# Antibody edits at a loop-rich surface of a bacterial cytoplasmic protein

The surface covered by this antibody Fv, on a bacterial cytoplasmic protein, was mostly loops. They presented an exposed glutamate to the heavy chain and an aspartate to the light chain, which also reached aromatic residues on a helix.

Target sequence: MTTPDHIRAHRHSSNHREEILASAVCGCFYCISLFPPSKVKHWTDTWEDVGQTALCPECGIDAVIGSESGYPIRREFLEQMRSHWFG

Starting Fv: VH: EVQLVESGGGLVKPGGSLRLSCAASGFTFDESPMHWVRQTPEKRLEWVATIGASGGITYFPDSVKGRFTISRDNAKNSLYLQMNSLRAEDTAVYYCARYAVGENYPEPGIMDVWGQGTTVTVSS VL: DIVMTQTPLSLSVTPGQPASISCKSSQRLLEIQGRIFLNWYLQKPGQSPQLLIYYASNRFSGVPDRFSGSGSGTDFTLKISRVEAEDVGVYYCMQAQSPIATFGGGTKVEIK

The two are predicted to dock like this:
């Protein structure tokens, strides 16, 4: 049984600093904004004084995935994630 | 001290337009999502508009969609609400509010600071 | 839109007695990234709304510990363990799970 991609992608929304910084584009599955990783200014989930989880630069929610995850960073995919994870 | 000050309210006839302003100070405005919320004469609170920190996304309820536009000027620390085709039911006190986003404040999605409000009256 | 329904519409409370306010949502509010996006605000007479409780149960900075929030799913409660004169005003719940935020209708609290 295969978990749908928009559910599986959630594991790429936390503790993912290196993945975000290596991505060509990032997206927020709360507000559906798209942005380059250089726009991420705030991080949470600090390890050794370095935040590991990106906060969305538009809405502030920790609901960010990057293209380095291998998932499509497109409006339609992010909307599927929003529907599942935020209802 | 964090402050939000609304202005631009007044009396306007149905079908008219008004532009509200919100002057922000005491925080990093360009990192904060911003909102307009109105309070009707019956004391109901209604969310009216949201704009992301850079202005890249906006959201509106169906009641004002197509009539209201939200914008921001991050160089001037200012938030705006353009209200067109005003109706009697748009009569309210209009507040601007921010979402909390800060270095010591990992609490996204919270409206932690509200302005004092500006009154809009739509009447014949 | 998620409809938020508050009860009661008003409360008259003897000073020092507890008060309880209910907020029900038309849809489940999910626990998302460890958070339930349900907040409570107090609007004191002549003032703008002020944040009291965020994420269902967390007191905002400076809020006395006599205020507490609880609940999950569709049912949420704000409690004031001992009402004081400064607690008068209108209490609102608000959901931010959707980018289309919605408020409860308000509960007016008075001292009798």
């Amino acid at each position: 049984m295969t978990t749908p991609d928009h559910i599986r992608a959630h594991r790429h929304s936390s503790n993912h600093r290196e993945e975000i910084l290596a991505s060509a584009v990032c997206g927020c599955f709360y507000c559906i904004s798209l942005f380059p990783p250089s726009k991420v200014k705030h991080w949470t989930d600090t390890w050794e004084d370095v935040g590991q989880t990106a906060l969305c630069p538009e809405c502030g929610i920790d609901a960010v995935i990057g293209s380095e995850s291998g998932y499509p960073i497109r409006r339609e995919f992010l909307e599927q994630m929003r529907s599942h994870w935020f209802g | 001290e964090v402050q939000l000050v609304e202005s631009g309210g007044g009396l306007v006839k149905p079908g008219g337009s008004l532009r509200l302003s919100c002057a922000a100070s005491g925080f990093t405005f360009d990192e904060s999502p911003m909102h307009w919320v109105r309070q009707t004469p019956e004391k109901r609170l209604e969310w009216v508009a949201t704009i992301g920190a850079s202005g890249g996304i906006t959201y509106f309820p169906d009641s004002v969609k197509g009539r209201f536009t939200i914008s921001r000027d991050n160089a001037k620390n200012s938030l705006y609400l353009q209200m067109n085709s005003l109706r009697a039911e748009d009569t309210a006190v209009y507040y601007c509010a921010r979402y909390a986003v800060g270095e010591n404040y990992p609490e996204p999605g919270i409206m932690d600071v509200w302005g004092q409000g500006t009154t809009v009256t739509v009447s014949s | 839109d998620i409809v938020m329904t508050q009860t009661p519409l008003s409360l008259s409370v003897t000073p020092g007695q507890p008060a309880s306010i209910s907020c029900k949502s038309s849809q489940r509010l999910l626990e998302i990234q460890g958070r339930i996006f349900l907040n409570w605000y107090l609007q004191k007479p002549g003032q703008s709304p002020q944040l009291l409780i965020y994420y269902a149960s967390n007191r905002f900075s400076g809020v006395p510990d006599r205020f507490s929030g609880s609940g999950s799913g569709t049912d949420f409660t704000l409690k004031i363990s001992r009402v004081e004169a400064e607690d008068v005003g209108v209490y609102y719940c608000m959901q931010a799970q959707s980018p289309i935020a919605t408020f409860g209708g308000g509960t007016k609290v008075e001292i009798k």

All structures and shifts in binding here came from computation, not measurement. Numbering runs sequentially along each chain rather than following an antibody scheme. Antibody residues are labelled heavy or light, and the parent is the best design at that point.

## Heavy A to Q at position 53, light R to Y at position 35

With heavy Q53 and light Y35, the modelled interaction got far weaker. In the parent, heavy A53 in CDR-H2 hydrogen-bonded through its backbone to target E58, and light R35 in CDR-L1 formed a salt bridge with target D62. The mutant could not be placed reliably. Losing the charge pair was a plausible cause, but neither edit was tested alone.

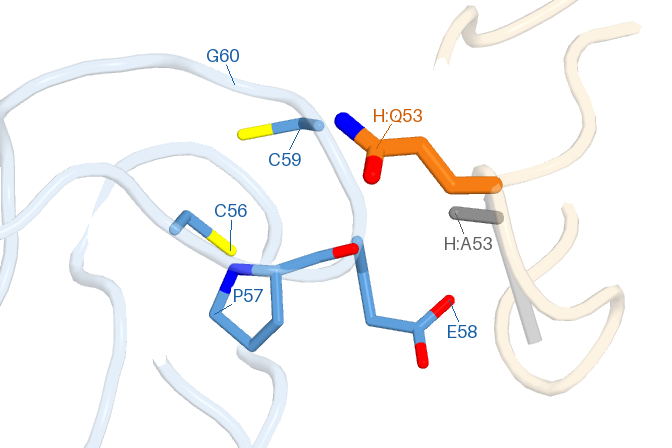
Heavy A to Q at position 53 near target E58 and C59, with the old side chain gray, the new one orange and target residues blue. These views use one predicted model apiece and draw its polar contacts as dashes; some don't hold up in repeat predictions, and the text doesn't count them.

## Heavy S to P at position 54, light R to N at position 35

Heavy P54 with light N35 also weakened the predicted interaction greatly, leaving no dependable pose. Proline lacks the hydroxyl and backbone NH that suited heavy S54 to bonding with target E58, and asparagine cannot supply arginine's charge to target D62. Either loss could have been responsible.

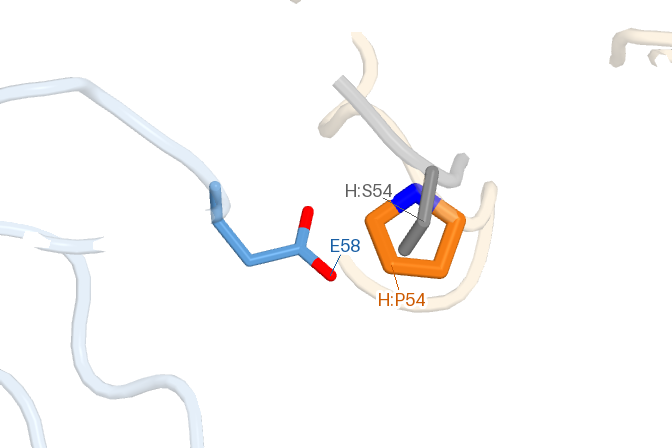
Heavy S to P at position 54 beside target E58.

## Heavy V to S at position 101

Serine at heavy position 101 left the modelled interaction about the same. The CDR-H3 valine had rested against target H42, whereas serine only grazed target G60. Heavy E103 took over packing on the histidine, perhaps compensating, while heavy E31 stopped packing on target K41. The edit was not kept.

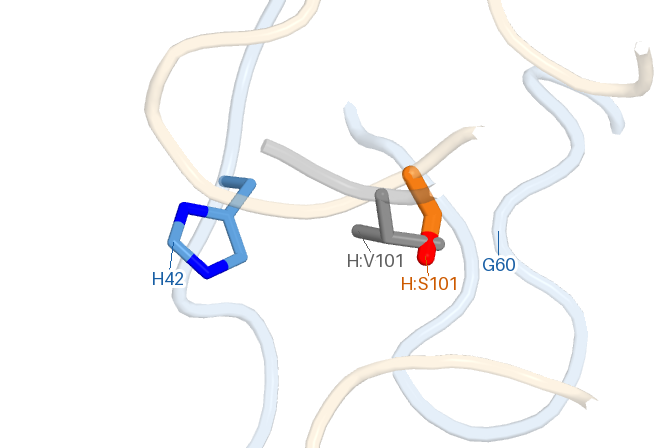
Heavy V to S at position 101 with target H42 and G60.

## Heavy G to Y at position 56, heavy V to W at position 101

Adding heavy Y56 and W101 made little difference to predicted binding, so the parent stood. Tryptophan lay against target H42, as valine had. Tyrosine bonded to target E58, which glycine had only brushed, but did so through its backbone. Neither large ring found a new partner.

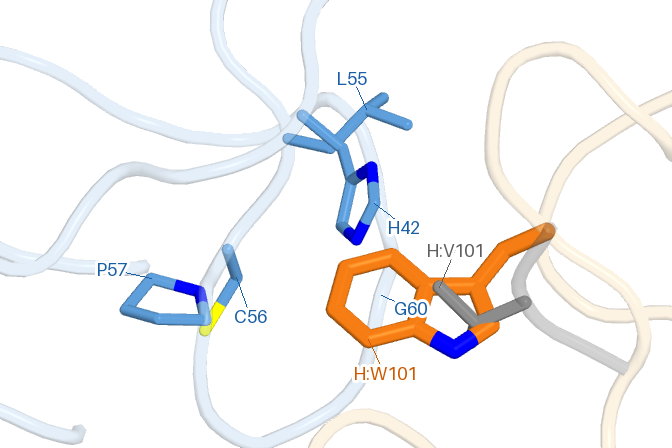
Heavy V to W at position 101 with target H42, L55 and P57.

## Heavy Y to Q at position 59

The computed interaction held steady with heavy Q59, which was not retained. The CDR-H2 tyrosine had packed against target C31 and hydrogen-bonded to its backbone and to target R82. Glutamine hardly reached either, suggesting that those tidy contacts contributed little.

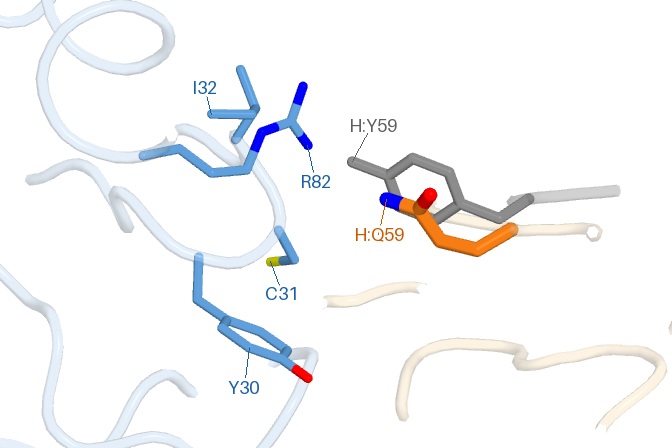
Heavy Y to Q at position 59 with target C31 and R82.

## Heavy P to R at position 33

Arginine at heavy position 33 made the modelled interaction weaker. The CDR-H1 proline had sat against target C59. A long, charged side chain may not have fitted there, though no trustworthy pose was available to show it.

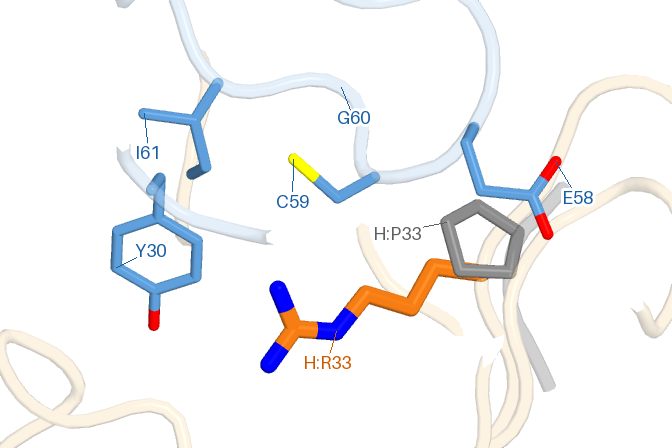
Heavy P to R at position 33 near target C59 and G60.

## Heavy G to L at position 52

Predicted binding weakened with leucine at heavy position 52. Glycine had only skimmed target E58, and the mutant's placement was uncertain. Added bulk may have crowded the CDR-H2 turn that held this glutamate.

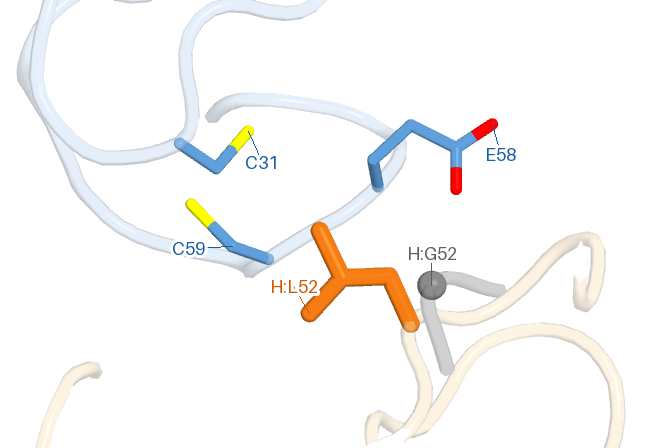
Heavy G to L at position 52 with target C31, E58 and C59.

## Heavy I to P at position 57, light Q to G at position 33

Together, heavy P57 and light G33 gave a weaker modelled interaction. Proline preserved isoleucine's packing against target C31 and S33 and added target E58. Glycine, however, gave up glutamine's hydrogen bonds to target H10, S13 and the D62 backbone. That looked the likelier cost, although the edits were not separated and heavy V101 also lost its packing on target H42.

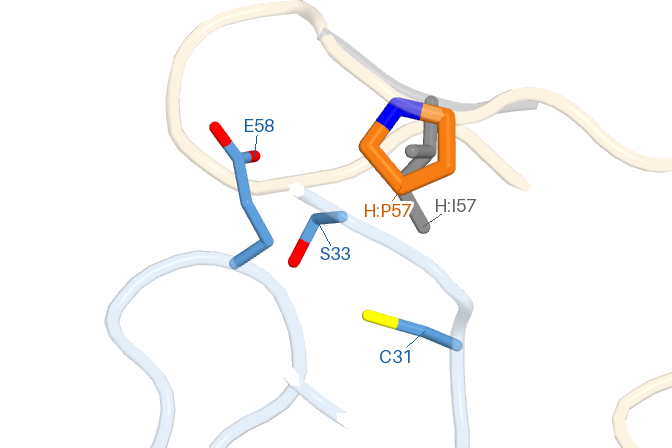
Heavy I to P at position 57 with target C31, S33 and E58.

## Heavy G to N at position 109, light I to L at position 32

The mutant carrying heavy N109 and light L32 roughly matched the parent in predicted strength. Asparagine hydrogen-bonded to target Y30 and firmed up glycine's faint contact with target I61. Leucine kept isoleucine's contacts with target W85 and F86 and added target H10. The contacts did not explain the flat result, and neither edit went forward.

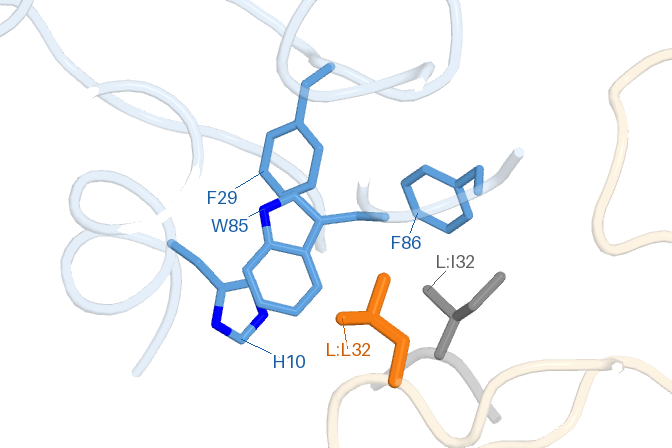
Light I to L at position 32 among target H10, W85 and F86.

## Light Q to K at position 33

Lysine at light position 33 made the modelled interaction stronger, and this mutant became the parent. Like glutamine, it hydrogen-bonded to target S13 and the D62 backbone. It traded the bond to target H10 for packing, and gained bonds to target S14 and the S13 backbone, plus a salt bridge with target D62. Its flexible, positive tip seemed well suited to this cluster of oxygens.

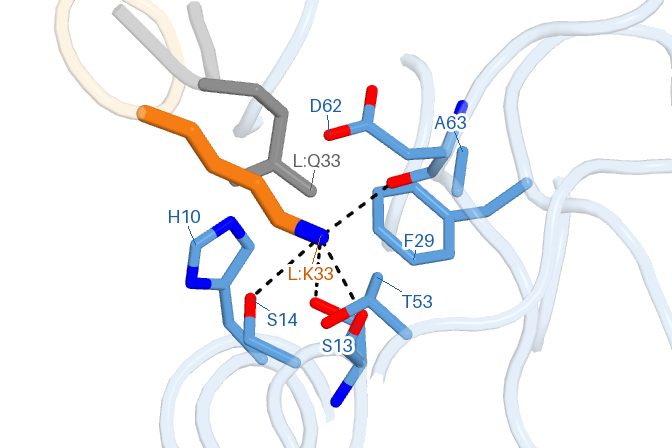
Light Q to K at position 33 with target H10, S13, S14 and D62.

## Light I to Y at position 32, light S to R at position 98

With light Y32 and R98, the predicted interaction strengthened again, and both were kept. In this parent, isoleucine packed only against target F86. Tyrosine spread across target H10, F29, D62, W85 and F86 and bonded to the aspartate's backbone, fitting a partly aromatic, partly polar patch. In CDR-L3, arginine retained serine's backbone bond to target Y30 and reached the backbone of target G87. Either edit could have supplied the gain.

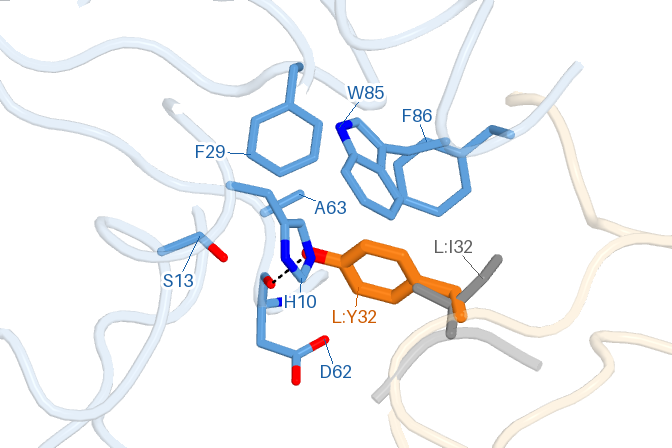
Light I to Y at position 32 among target H10, F29, D62, W85 and F86.

## Heavy G to L at position 52, heavy A to G at position 53

Pairing heavy L52 with heavy G53 weakened the computed interaction. Leucine now pressed against target C31, E58 and C59, and glycine kept alanine's backbone bonds to target E58. But heavy I57 and Y59 lost their packing on target C31, and the latter its bond to target R82. Leucine apparently displaced its neighbors, and a smaller residue beside it offered no rescue.

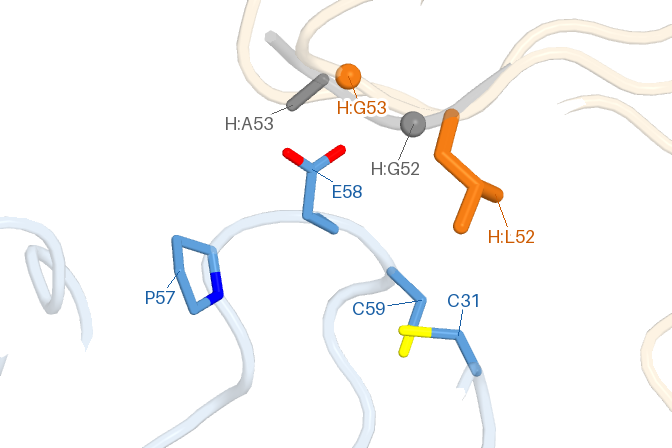
Heavy G to L at position 52 and A to G at position 53 with target C31, E58 and C59.

## Heavy E to G at position 107, light A to L at position 101

The modelled interaction grew stronger with heavy G107 and light L101, giving a new parent. Neither old residue had a steady target contact. Glycine only brushed target G60 and I61, and leucine target Y30. Elsewhere, heavy E103 gained packing and a backbone bond with target T44, plus a hydrogen bond to target T46. The benefit may have been indirect, through a resettled CDR-H3, and could not be assigned to one edit.

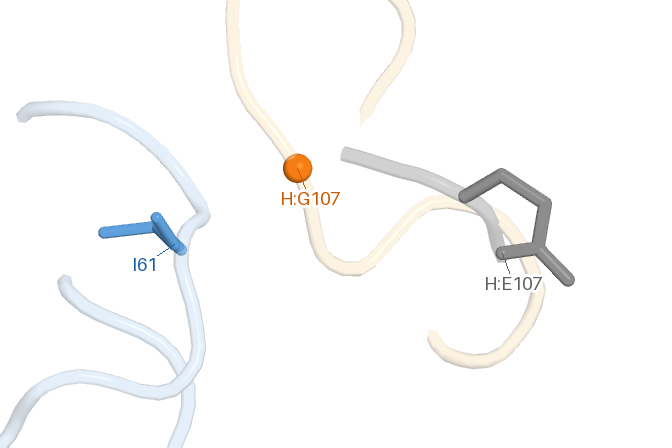
Heavy E to G at position 107 near target I61, with the old binder overlaid on the new pose.

## Heavy G to N at position 56, light Y to S at position 32

Heavy N56 and light S32 left predicted binding essentially unchanged and were not adopted. Asparagine, like glycine, scarcely met target E58. Serine lost tyrosine's broad packing and its bond to the target D62 backbone, while heavy P106 gained a backbone bond to that aspartate. Either this compensated or the ring mattered less than its contacts implied.

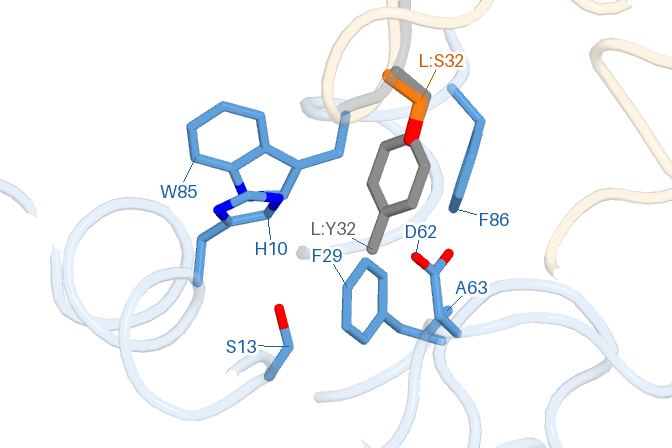
Light Y to S at position 32 with target H10, F29, D62 and F86.

## Heavy S to T at position 54, heavy E to G at position 103

No clear shift in the modelled interaction followed from heavy T54 and G103, so the parent stayed. Threonine preserved serine's hydrogen bonds to target E58 and added packing. Glycine lost glutamate's packing on target T44 and bond to target T46, but kept the backbone bond to target T44, suggesting that the side chain was dispensable.

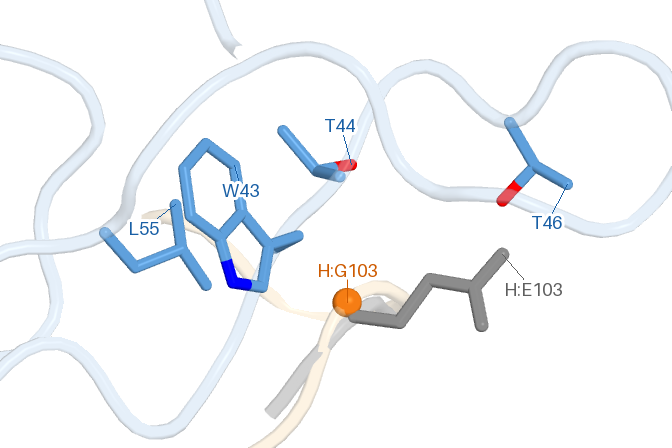
Heavy E to G at position 103 with target T44 and T46.

## Heavy A to K at position 53, light L to V at position 30

Predicted strength stayed level with heavy K53 and light V30, and neither was kept. Lysine maintained alanine's backbone bonds to target E58 while lying against target P57 and E58, so a long side chain could fit here. Valine touched target F86, as leucine had. Light K33 lost its salt bridge with target D62, hinting that its value went beyond that charge pair.

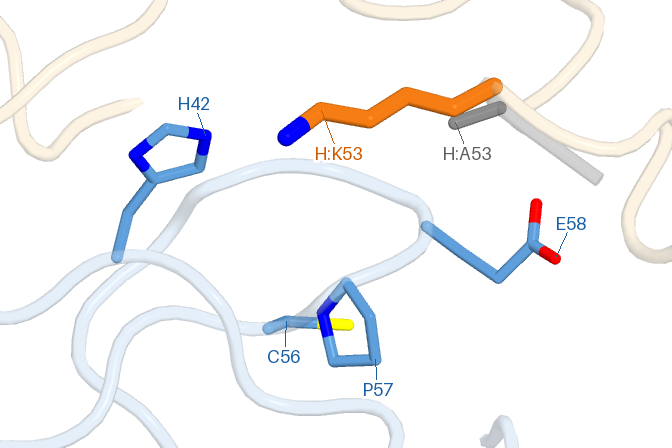
Heavy A to K at position 53 with target P57 and E58.

## The best design and what the predictions favored

The best design combined light Q to K at position 33, light I to Y at position 32, light S to R at position 98, light A to L at position 101 and heavy E to G at position 107. Its modelled interaction was far stronger than that of the starting Fv, with a confidently predicted interface.

Final Fv: VH: EVQLVESGGGLVKPGGSLRLSCAASGFTFDESPMHWVRQTPEKRLEWVATIGASGGITYFPDSVKGRFTISRDNAKNSLYLQMNSLRAEDTAVYYCARYAVGENYPGPGIMDVWGQGTTVTVSS VL: DIVMTQTPLSLSVTPGQPASISCKSSQRLLEYKGRIFLNWYLQKPGQSPQLLIYYASNRFSGVPDRFSGSGSGTDFTLKISRVEAEDVGVYYCMQAQRPILTFGGGTKVEIK

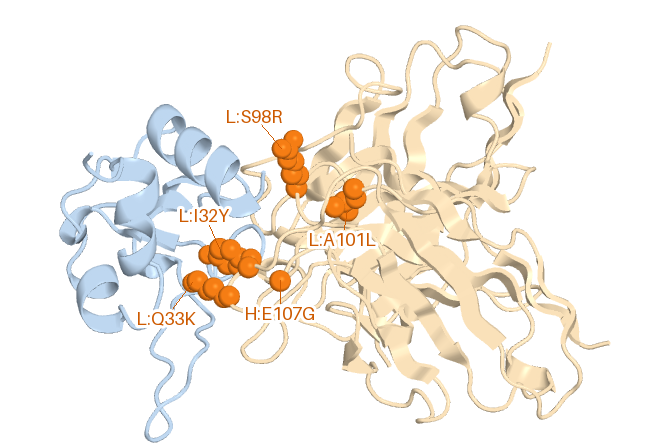
The final complex, with the target pale blue, the binder pale orange and side chains that differ from the start as orange spheres.

On the light chain, the predictions favored positive hydrogen-bond donors around target S13, S14 and D62. Light K33 was the only gain isolated to one edit, and both mutants replacing light R35 fared far worse, though each carried another edit. Light Y32 and R98 helped as a pair near the target's aromatic patch and C-terminal end, but the ring appeared replaceable.

On the heavy chain, they favored a CDR-H2 turn holding target E58, with glycine at heavy position 52, backbone bonds from 53 and a small hydroxyl side chain at 54. Compact heavy P33 suited target C59, and heavy G107 helped alongside light L101. Heavy positions 56, 59, 101 and 103 tolerated the substitutions tried. The predictions argued against leucine at heavy position 52, arginine at heavy position 33 and, less directly, removing the donors that faced target E58 and D62.